Interviewer: The target is a DUF1801 domain-containing protein from Intrasporangiaceae, possibly a single domain of it: CDHDGMGTVTDYLDGIDDPARRAELTRLVGIARRIVPDAEEGMGYGMPALRHRGKPLFAVVSAAKHLSLFPFSGSIVEALGDDLDGYSVSKGTIRFDVDRPLPESVVERVVRMRVDEIEGRA

The starting design is an 82-residue minibinder: MIKELKEVIKYIEDESGKPDENTRKEVIKRLKKIAGKKNKRLRKLIDKYEKVFEKAPEENYDAILAYLAVRLRKFIKEEEKQ

The two are predicted to dock like this:
């Protein structure tokens, strides 16, 4: 095959038992792929992650009590500010759940800011 | 072993959003105690995550620990099928 064929993110998502959680995280990954069509599946800091230009772009996790988005940057989470009102955040983490999905515009902004960081523009 | 692994997962979950150097060291310490010298599968997982933590900025610890919990749950599920 001509691509890496690793399927790390796809394999992780397929293993999520709760269909609603799987669908929401799949939606987020889909948004990222539309913005970065050549993103590669791989590993970042020991977890399945989308990668861009050899660096971790974006990862998602279904945790016990919530979903998480990891942009691999505390600066991005901080910069989003009020766009994250109503969500639990910490340095490098945005938490949410299926009953309050992350808005597409928020996910897009996270991804574009991370691309800027990776490409040396942030 | 399974009970102790579940306790580590709960500790990870309780520290979610606020993990620091002490958090990751405590997790690794507990896992090493559980694995001892005989559980090669668990020890291999522990060694991998020690290396991950060594190279990661602290701001990524929350993410790393969250996925470690996923790996530990998978480990438990595999042990329960024995």
């Amino acid at each position: 095959c001509d691509h890496d064929g690793m399927g790390t993110v796809t394999d992780y998502l397929d293993g999520i038992d709760d269909p609603a959680r799987r669908a929401e995280l799949t939606r987020l990954v889909g948004i990222a792929r539309r913005i970065v069509p050549d993103a590669e599946e791989g590993m970042g800091y020991g977890m399945p992650a989308l990668r861009h230009r050899g660096k971790p772009l974006f990862a998602v996790v279904s945790a016990a009590k919530h979903l998480s988005l990891f942009p691999f940057s505390g600066s991005i989470v901080e910069a989003l500010g009020d766009d994250l009102d109503g969500y639990s955040v910490s340095k490098g983490t945005i938490r949410f759940d299926v009953d309050r999905p992350l808005p597409e515009s928020v996910v897009e902004r996270v991804v574009r800011m991370r691309v800027d960081e990776i490409e040396g523009r942030a | 072993m399974i009970k102790e692994l579940k306790e580590v997962i709960k500790y990870i979950e309780d520290e979610s959003g606020k993990p620091d150097e002490n958090t990751r060291k405590e997790v690794i310490k507990r896992l090493k105690k559980i694995a001892g010298k005989k559980n090669k599968r668990l020890r291999k997982l522990i060694d991998k995550y020690e290396k991950v933590f060594e190279k990661a900025p602290e701001e990524n610890y929350d993410a790393i620990l969250a996925y470690l919990a996923v790996r530990l749950r998978k480990f438990i599920k595999e042990e329960e099928k024995q």

Where do they meet?

Designer: Mostly along the binder's helix 4, with help from helix 3 and nearby loops. The binder lies against the target loop carrying Y45, G46, M47 and P48, and extends across target F70 and F72 to a polar patch of S90, T93 and R95. All the complexes here are computer models, and every binding outcome is a prediction drawn from them, not a measurement.

Interviewer: What does the substitution E59M do?

Designer: E59, in helix 4, rests against target S73 and K91 and hydrogen bonds to the backbone of G74. With methionine, the design ranks worse. The new side chain reaches S73 and K91 but loses the hydrogen bond, which suggests that this spot needs a polar tip as well as length.

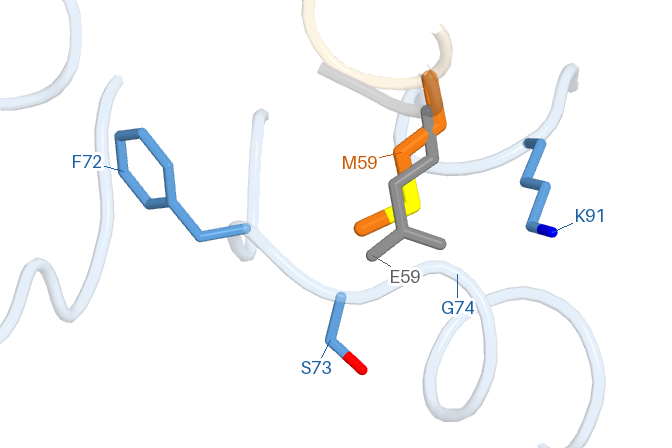
E59M beside target F72, S73, G74 and K91, with the old side chain gray, the new one orange and the target's residues blue. These views use one predicted model apiece and draw its polar contacts as dashes; some don't hold up in repeat predictions, and the text doesn't count them.

Interviewer: And Y67F, further along that helix?

Designer: Y67 sits against target Y12, M47 and P48. Removing its hydroxyl leaves predicted affinity about the same. Phenylalanine keeps those neighbours and adds target M6, so the ring is probably what matters. The starting design remains the current lead.

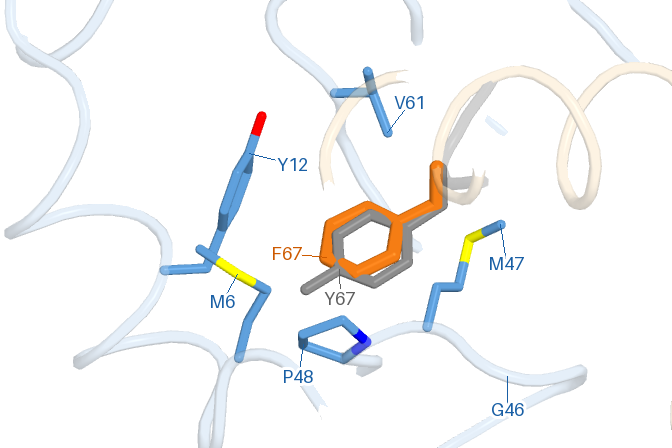
Y67F among target M6, Y12, M47 and P48.

Interviewer: What happens with A56E?

Designer: A56, in the loop before helix 4, lies against target Y45. Glutamate there is predicted to diminish binding sharply. It still touches Y45, but binder P57 loses that ring, and binder E59 loses target S73 and G74. A long, charged side chain seems to disturb a close fit.

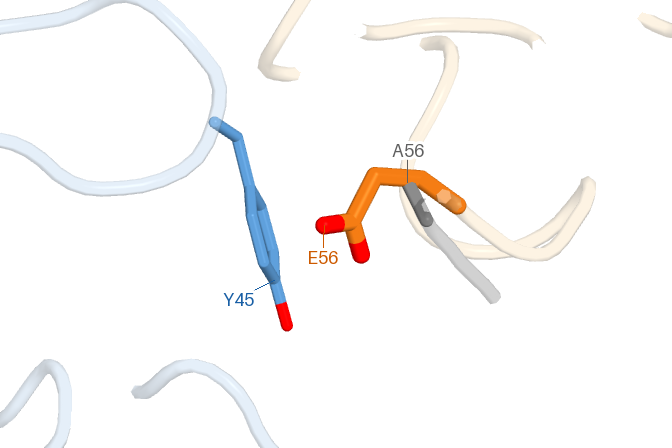
A56E next to target Y45.

Interviewer: How about E13G?

Designer: E13, in helix 1, only grazes target A64. The substitution ranks worse. Glycine has no lasting contact, and binder E59 and A66 slip from target S73 and F70. Glycine favors helices much less than glutamate does, so the cost may lie in the binder's own structure.

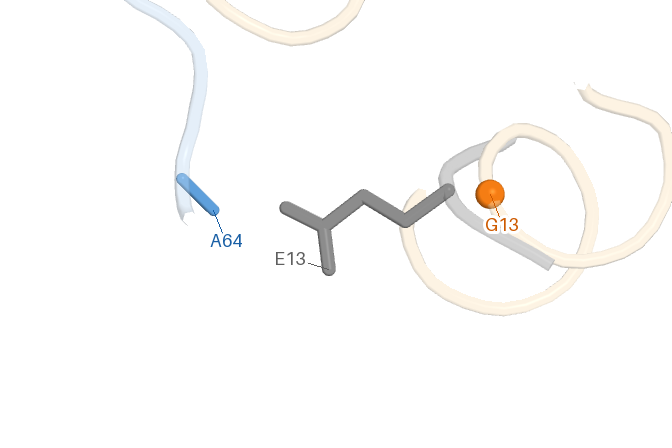
E13G near target A64.

Interviewer: What does K48R change?

Designer: K48, in helix 3, brushes target M43. With arginine, the ranking hardly moves. It lies against target D4 and M6 and forms a salt bridge with D4, but contacts at such a peripheral spot may be worth little. Lysine stays.

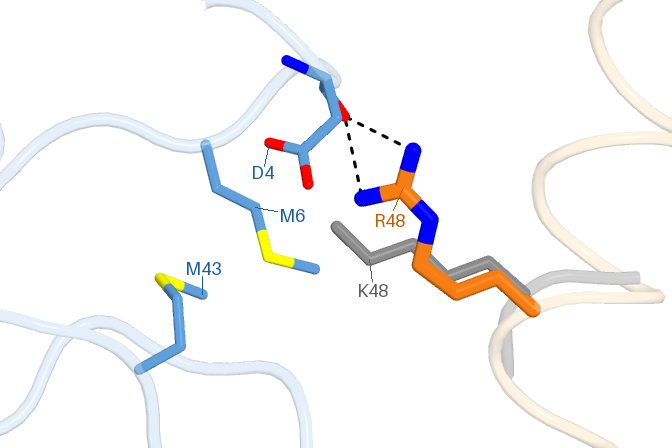
K48R with target D4, M6 and M43.

Interviewer: And V70F?

Designer: V70, in helix 4, is just within reach of target Y12, V61 and S62. Phenylalanine is expected to reduce affinity. Its ring settles against Y12, and several binder residues gain contact with target G46, while binder E59 and A66 lose target S73 and F70. The bulk may favor one end of the interface at the other's expense.

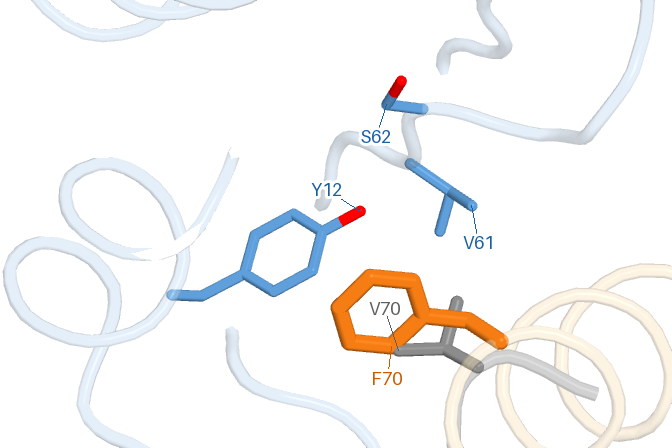
V70F facing target Y12, V61 and S62.

Interviewer: What about S16N?

Designer: S16, in the loop after helix 1, hydrogen bonds to target R95. Predicted affinity is essentially unchanged. Asparagine finds no steady partner, so the serine's bond apparently contributes little. The current lead is still the starting design.

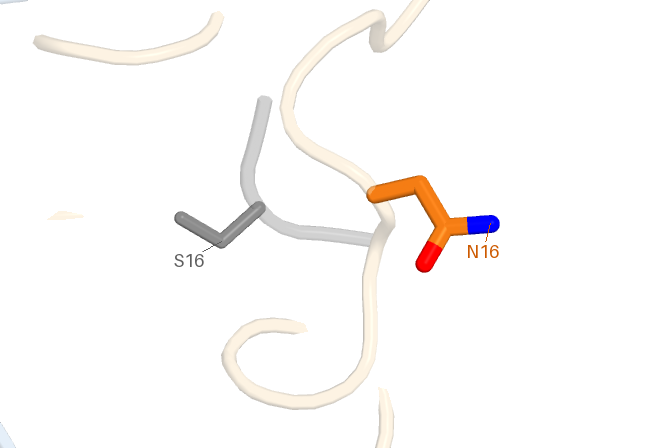
S16N, with the old binder laid onto the new pose and no target residue close enough to be drawn.

Interviewer: And S16E, at the same position?

Designer: This again replaces the serine bonded to target R95, and the modelled interface improves. Glutamate hydrogen bonds to target H66 and lies against both H66 and R95. Elsewhere, binder N60 gains a hydrogen bond to target Y45, and binder K77 a salt bridge with target D17. A longer, acidic side chain plausibly suits the histidine and arginine here. S16E becomes the current lead.

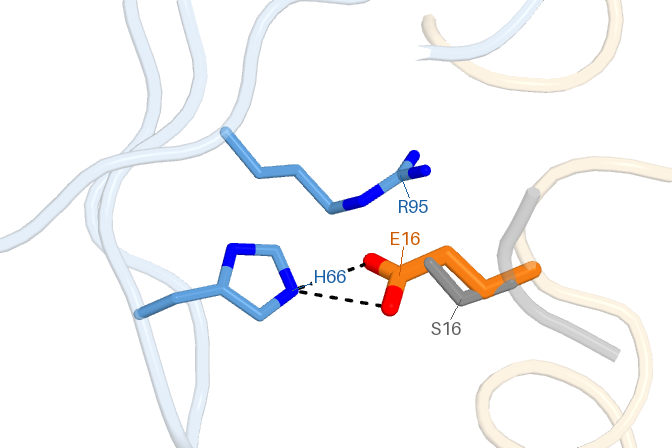
S16E with target H66 and R95.

Interviewer: From there, what does E16M do?

Designer: It replaces the glutamate that bonds to target H66 and touches R95, and predicted affinity is lower. Methionine only skims R95, and the bond between binder N60 and target Y45 disappears too. Since methionine has similar reach, the carboxylate is the likely source of the advantage. E16 stays.

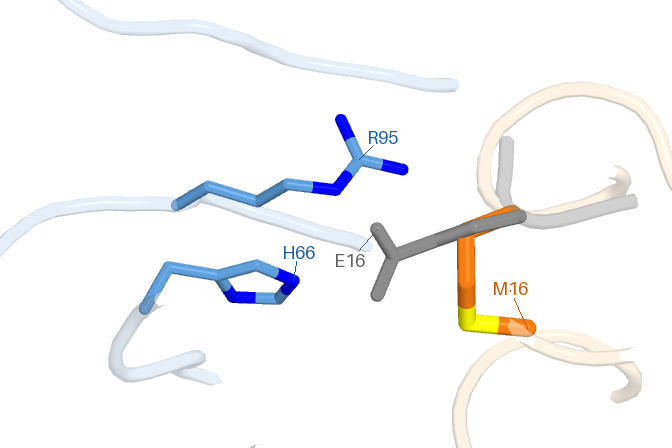
E16M beside target H66 and R95.

Interviewer: How does I64S fare?

Designer: I64, in helix 4, presses against target Y45. Serine is predicted to boost binding. Its hydroxyl hydrogen bonds to the backbone of Y45, although binder N60 loses its bond to that residue and binder D62 loses its salt bridge with target R95. A small polar group may suit the target loop's backbone better than a branched hydrocarbon does. The current lead is now S16E+I64S.

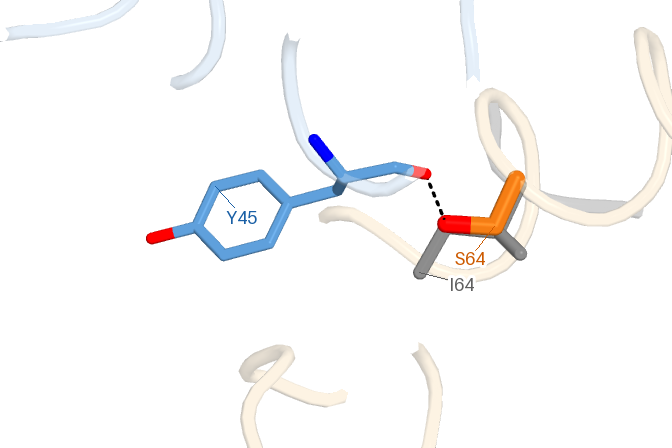
I64S against target Y45.

Interviewer: What comes of D62Y?

Designer: D62, in helix 4, hydrogen bonds to target S90 and T93. The design ranks far worse. Tyrosine leans on target F70 and makes neither bond, and binder S64 loses its bond to the Y45 backbone. The ring probably fits poorly where a short acid can meet the target's hydroxyls.

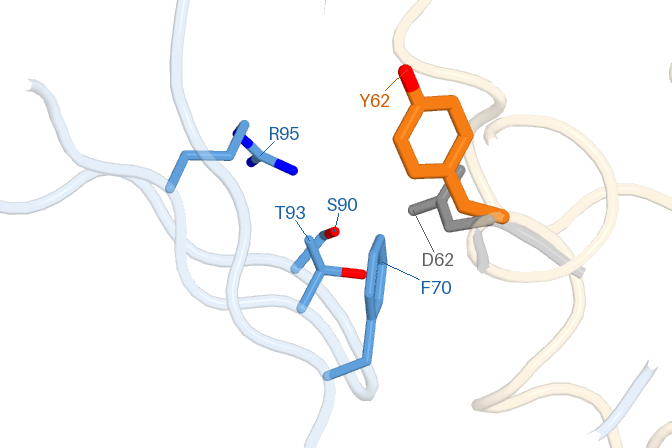
D62Y among target F70, S90, T93 and R95.

Interviewer: And E58Q?

Designer: E58, at the start of helix 4, has no regular partner on the target. The substitution makes no appreciable difference to the ranking. Glutamine has no partner either, so the charge here seems dispensable. The current lead keeps E58.

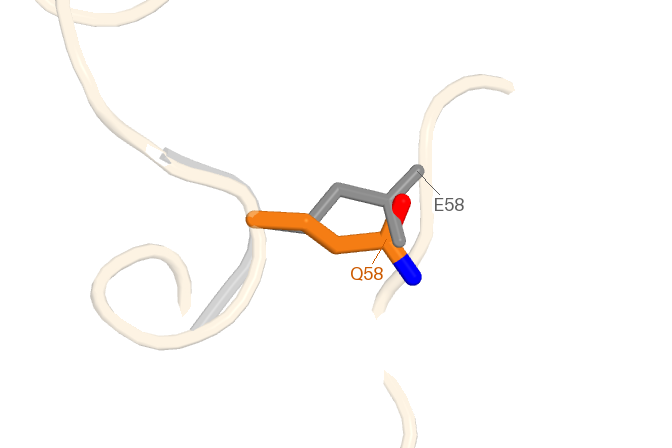
E58Q, with no target residue close enough to be drawn.

Interviewer: What about R71H?

Designer: R71, later in helix 4, also lacks a steady target contact. Predicted affinity is much lower with histidine. It makes no stable contact of its own, and binder S64 loses its bond to the backbone of target Y45. The contacts do not readily explain so large a drop.

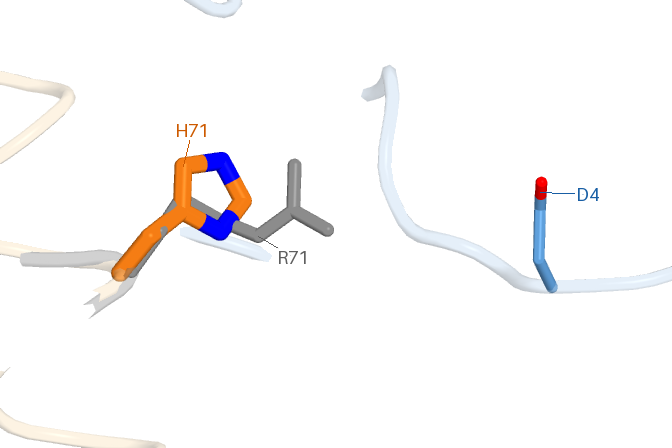
R71H near target D4.

Interviewer: What does P57E do?

Designer: P57, in the loop before helix 4, rests on target Y45. The modelled interface deteriorates. Glutamate holds no lasting contact, and the binder shifts on the target. Some contacts appear, including a hydrogen bond from binder E59 to Y45, but binder N60, D62 and A63 lose target Y45, T93 and F70, respectively. Proline probably both shapes the loop and gives the tyrosine a nonpolar surface.

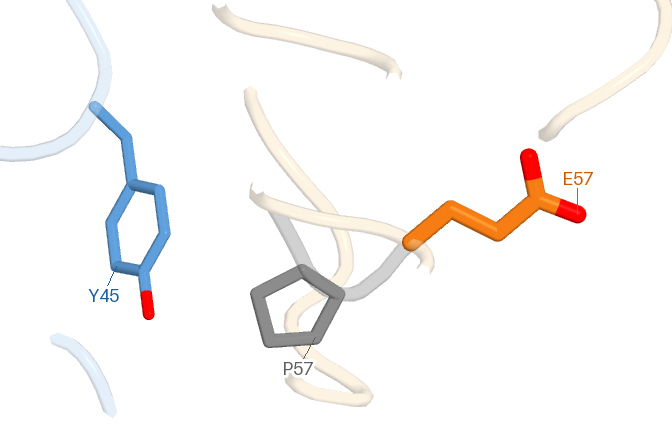
P57E next to target Y45.

Interviewer: How about E16Y?

Designer: In the current lead, E16 touches target H66 and hydrogen bonds to it. Tyrosine is expected to reduce affinity greatly. It lies against target A63 and H66 without that bond, and binder S64 loses its backbone partner at Y45. New salt bridges, from binder E58 and D62 to target K91 and R95, do not compensate. As with methionine, the missing carboxylate may be the cost, here perhaps compounded by bulk.

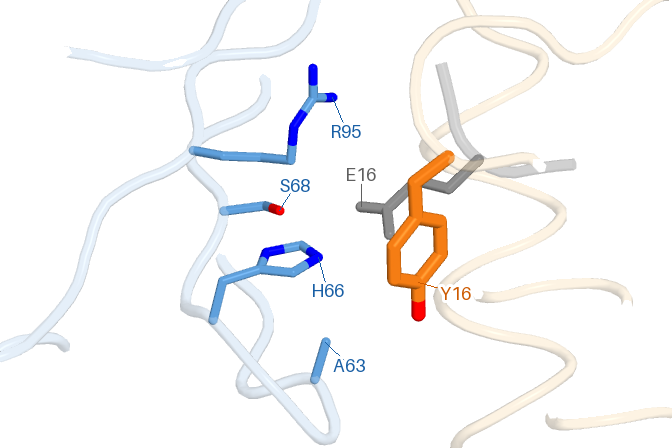
E16Y with target A63, H66, S68 and R95.

Interviewer: And D62W?

Designer: This replaces the aspartate bonded to target S90 and T93, and it ranks far worse. Tryptophan makes only glancing contact with target F70 and T93. Binder Y61 picks up target F72 and S73, but binder A56 and S64 lose their hold on Y45. Both aromatics tried here thus forfeit the aspartate's bonds and seem to unsettle the binder around Y45.

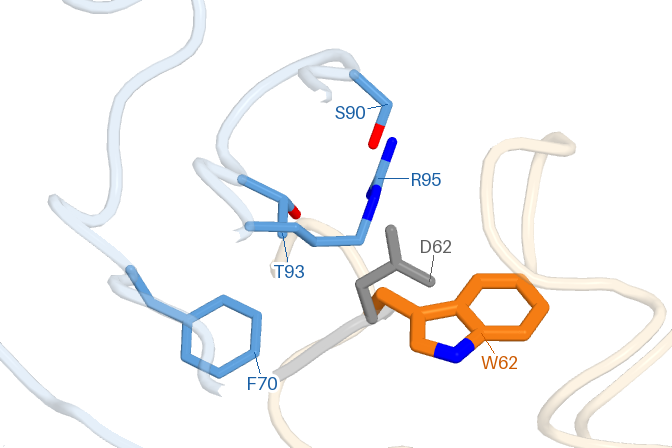
D62W among target F70, S90, T93 and R95.

Interviewer: What happens with E13T?

Designer: E13 has just its faint contact with target A64. Threonine is predicted to diminish binding severely. It grazes A64 in the same way, so the contacts offer no explanation. Like glycine, threonine is less suited to a helix than glutamate, which may be the common cause.

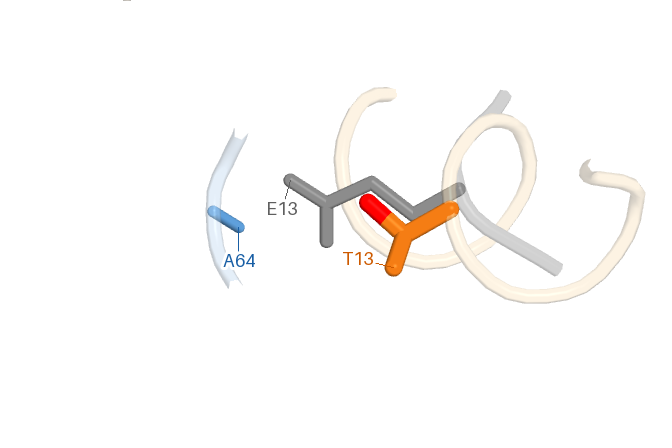
E13T near target A64.

Interviewer: And P57D?

Designer: It removes the proline that sits on target Y45, and predicted affinity is lower. Aspartate scarcely reaches the ring. Binder S64 still touches Y45 but loses its hydrogen bond, while binder E58 gains a salt bridge with target K91. Neither acid appears able to supply proline's rigid, nonpolar shape.

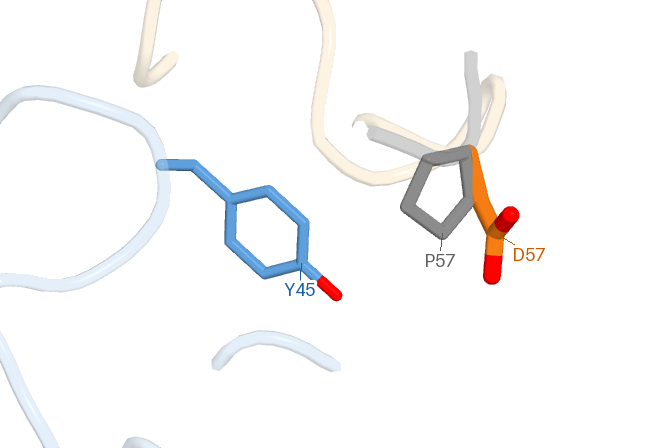
P57D next to target Y45.

Interviewer: What does Y49Q do?

Designer: Y49, in helix 3, lies against target G46 and hydrogen bonds to its backbone. With glutamine, the modelled interface deteriorates. The new residue has no steady contact, and the bond from binder S64 to target Y45 goes too, though binder E58 pairs with target K91. Glutamine can form hydrogen bonds, but probably lacks the reach and flat surface needed here.

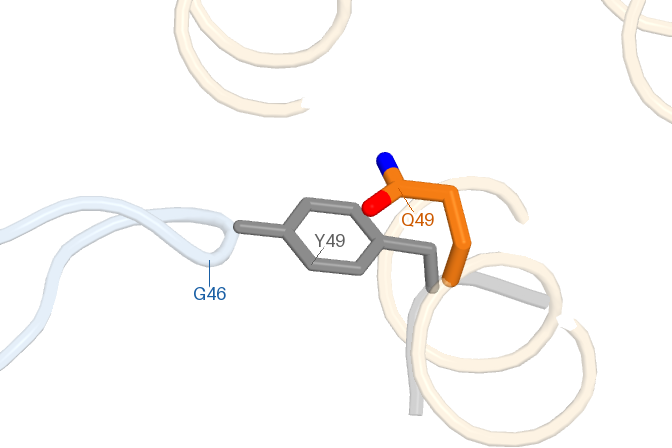
Y49Q beside target G46.

Interviewer: Which design comes out best overall?

Designer: S16E+I64S, which ranks far better than the start and has a confidently predicted interface. Its sequence is: MIKELKEVIKYIEDEEGKPDENTRKEVIKRLKKIAGKKNKRLRKLIDKYEKVFEKAPEENYDASLAYLAVRLRKFIKEEEKQ

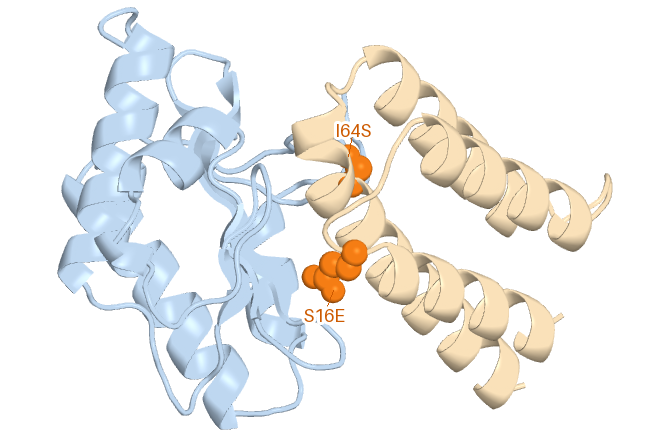
The whole final complex, with the target pale blue, the binder pale orange and the side chains of S16E and I64S as orange spheres.

Interviewer: So what does this target want from a binder?

Designer: The predictions favor a close fit around target Y45 and G46. On the binder, that means a small residue at 56, proline at 57, tyrosine at 49, and serine at 64 to bond to the Y45 backbone. That bond is absent in many of the later designs that rank worse, though it may be a symptom as much as a cause. Binder V52 and N60 also line this region, A63 and A66 lie on target F70, and none of these is varied. An aromatic ring at 67, tyrosine or phenylalanine, covers target Y12, M47 and P48.

Around that centre, the models favor acids with specific hydrogen bond partners: binder E16 for target H66, E59 for the G74 backbone, and D62 for S90 and T93. Conservative substitutions at binder positions 48 and 58 are tolerated.

The predictions argue against large aromatics at binder positions 16, 62 and 70, methionine at 16 or 59, acids at 56 or 57, and glutamine at 49. They also favor keeping binder E13 and R71, where substitutions are costly even though these residues have little direct contact with the target.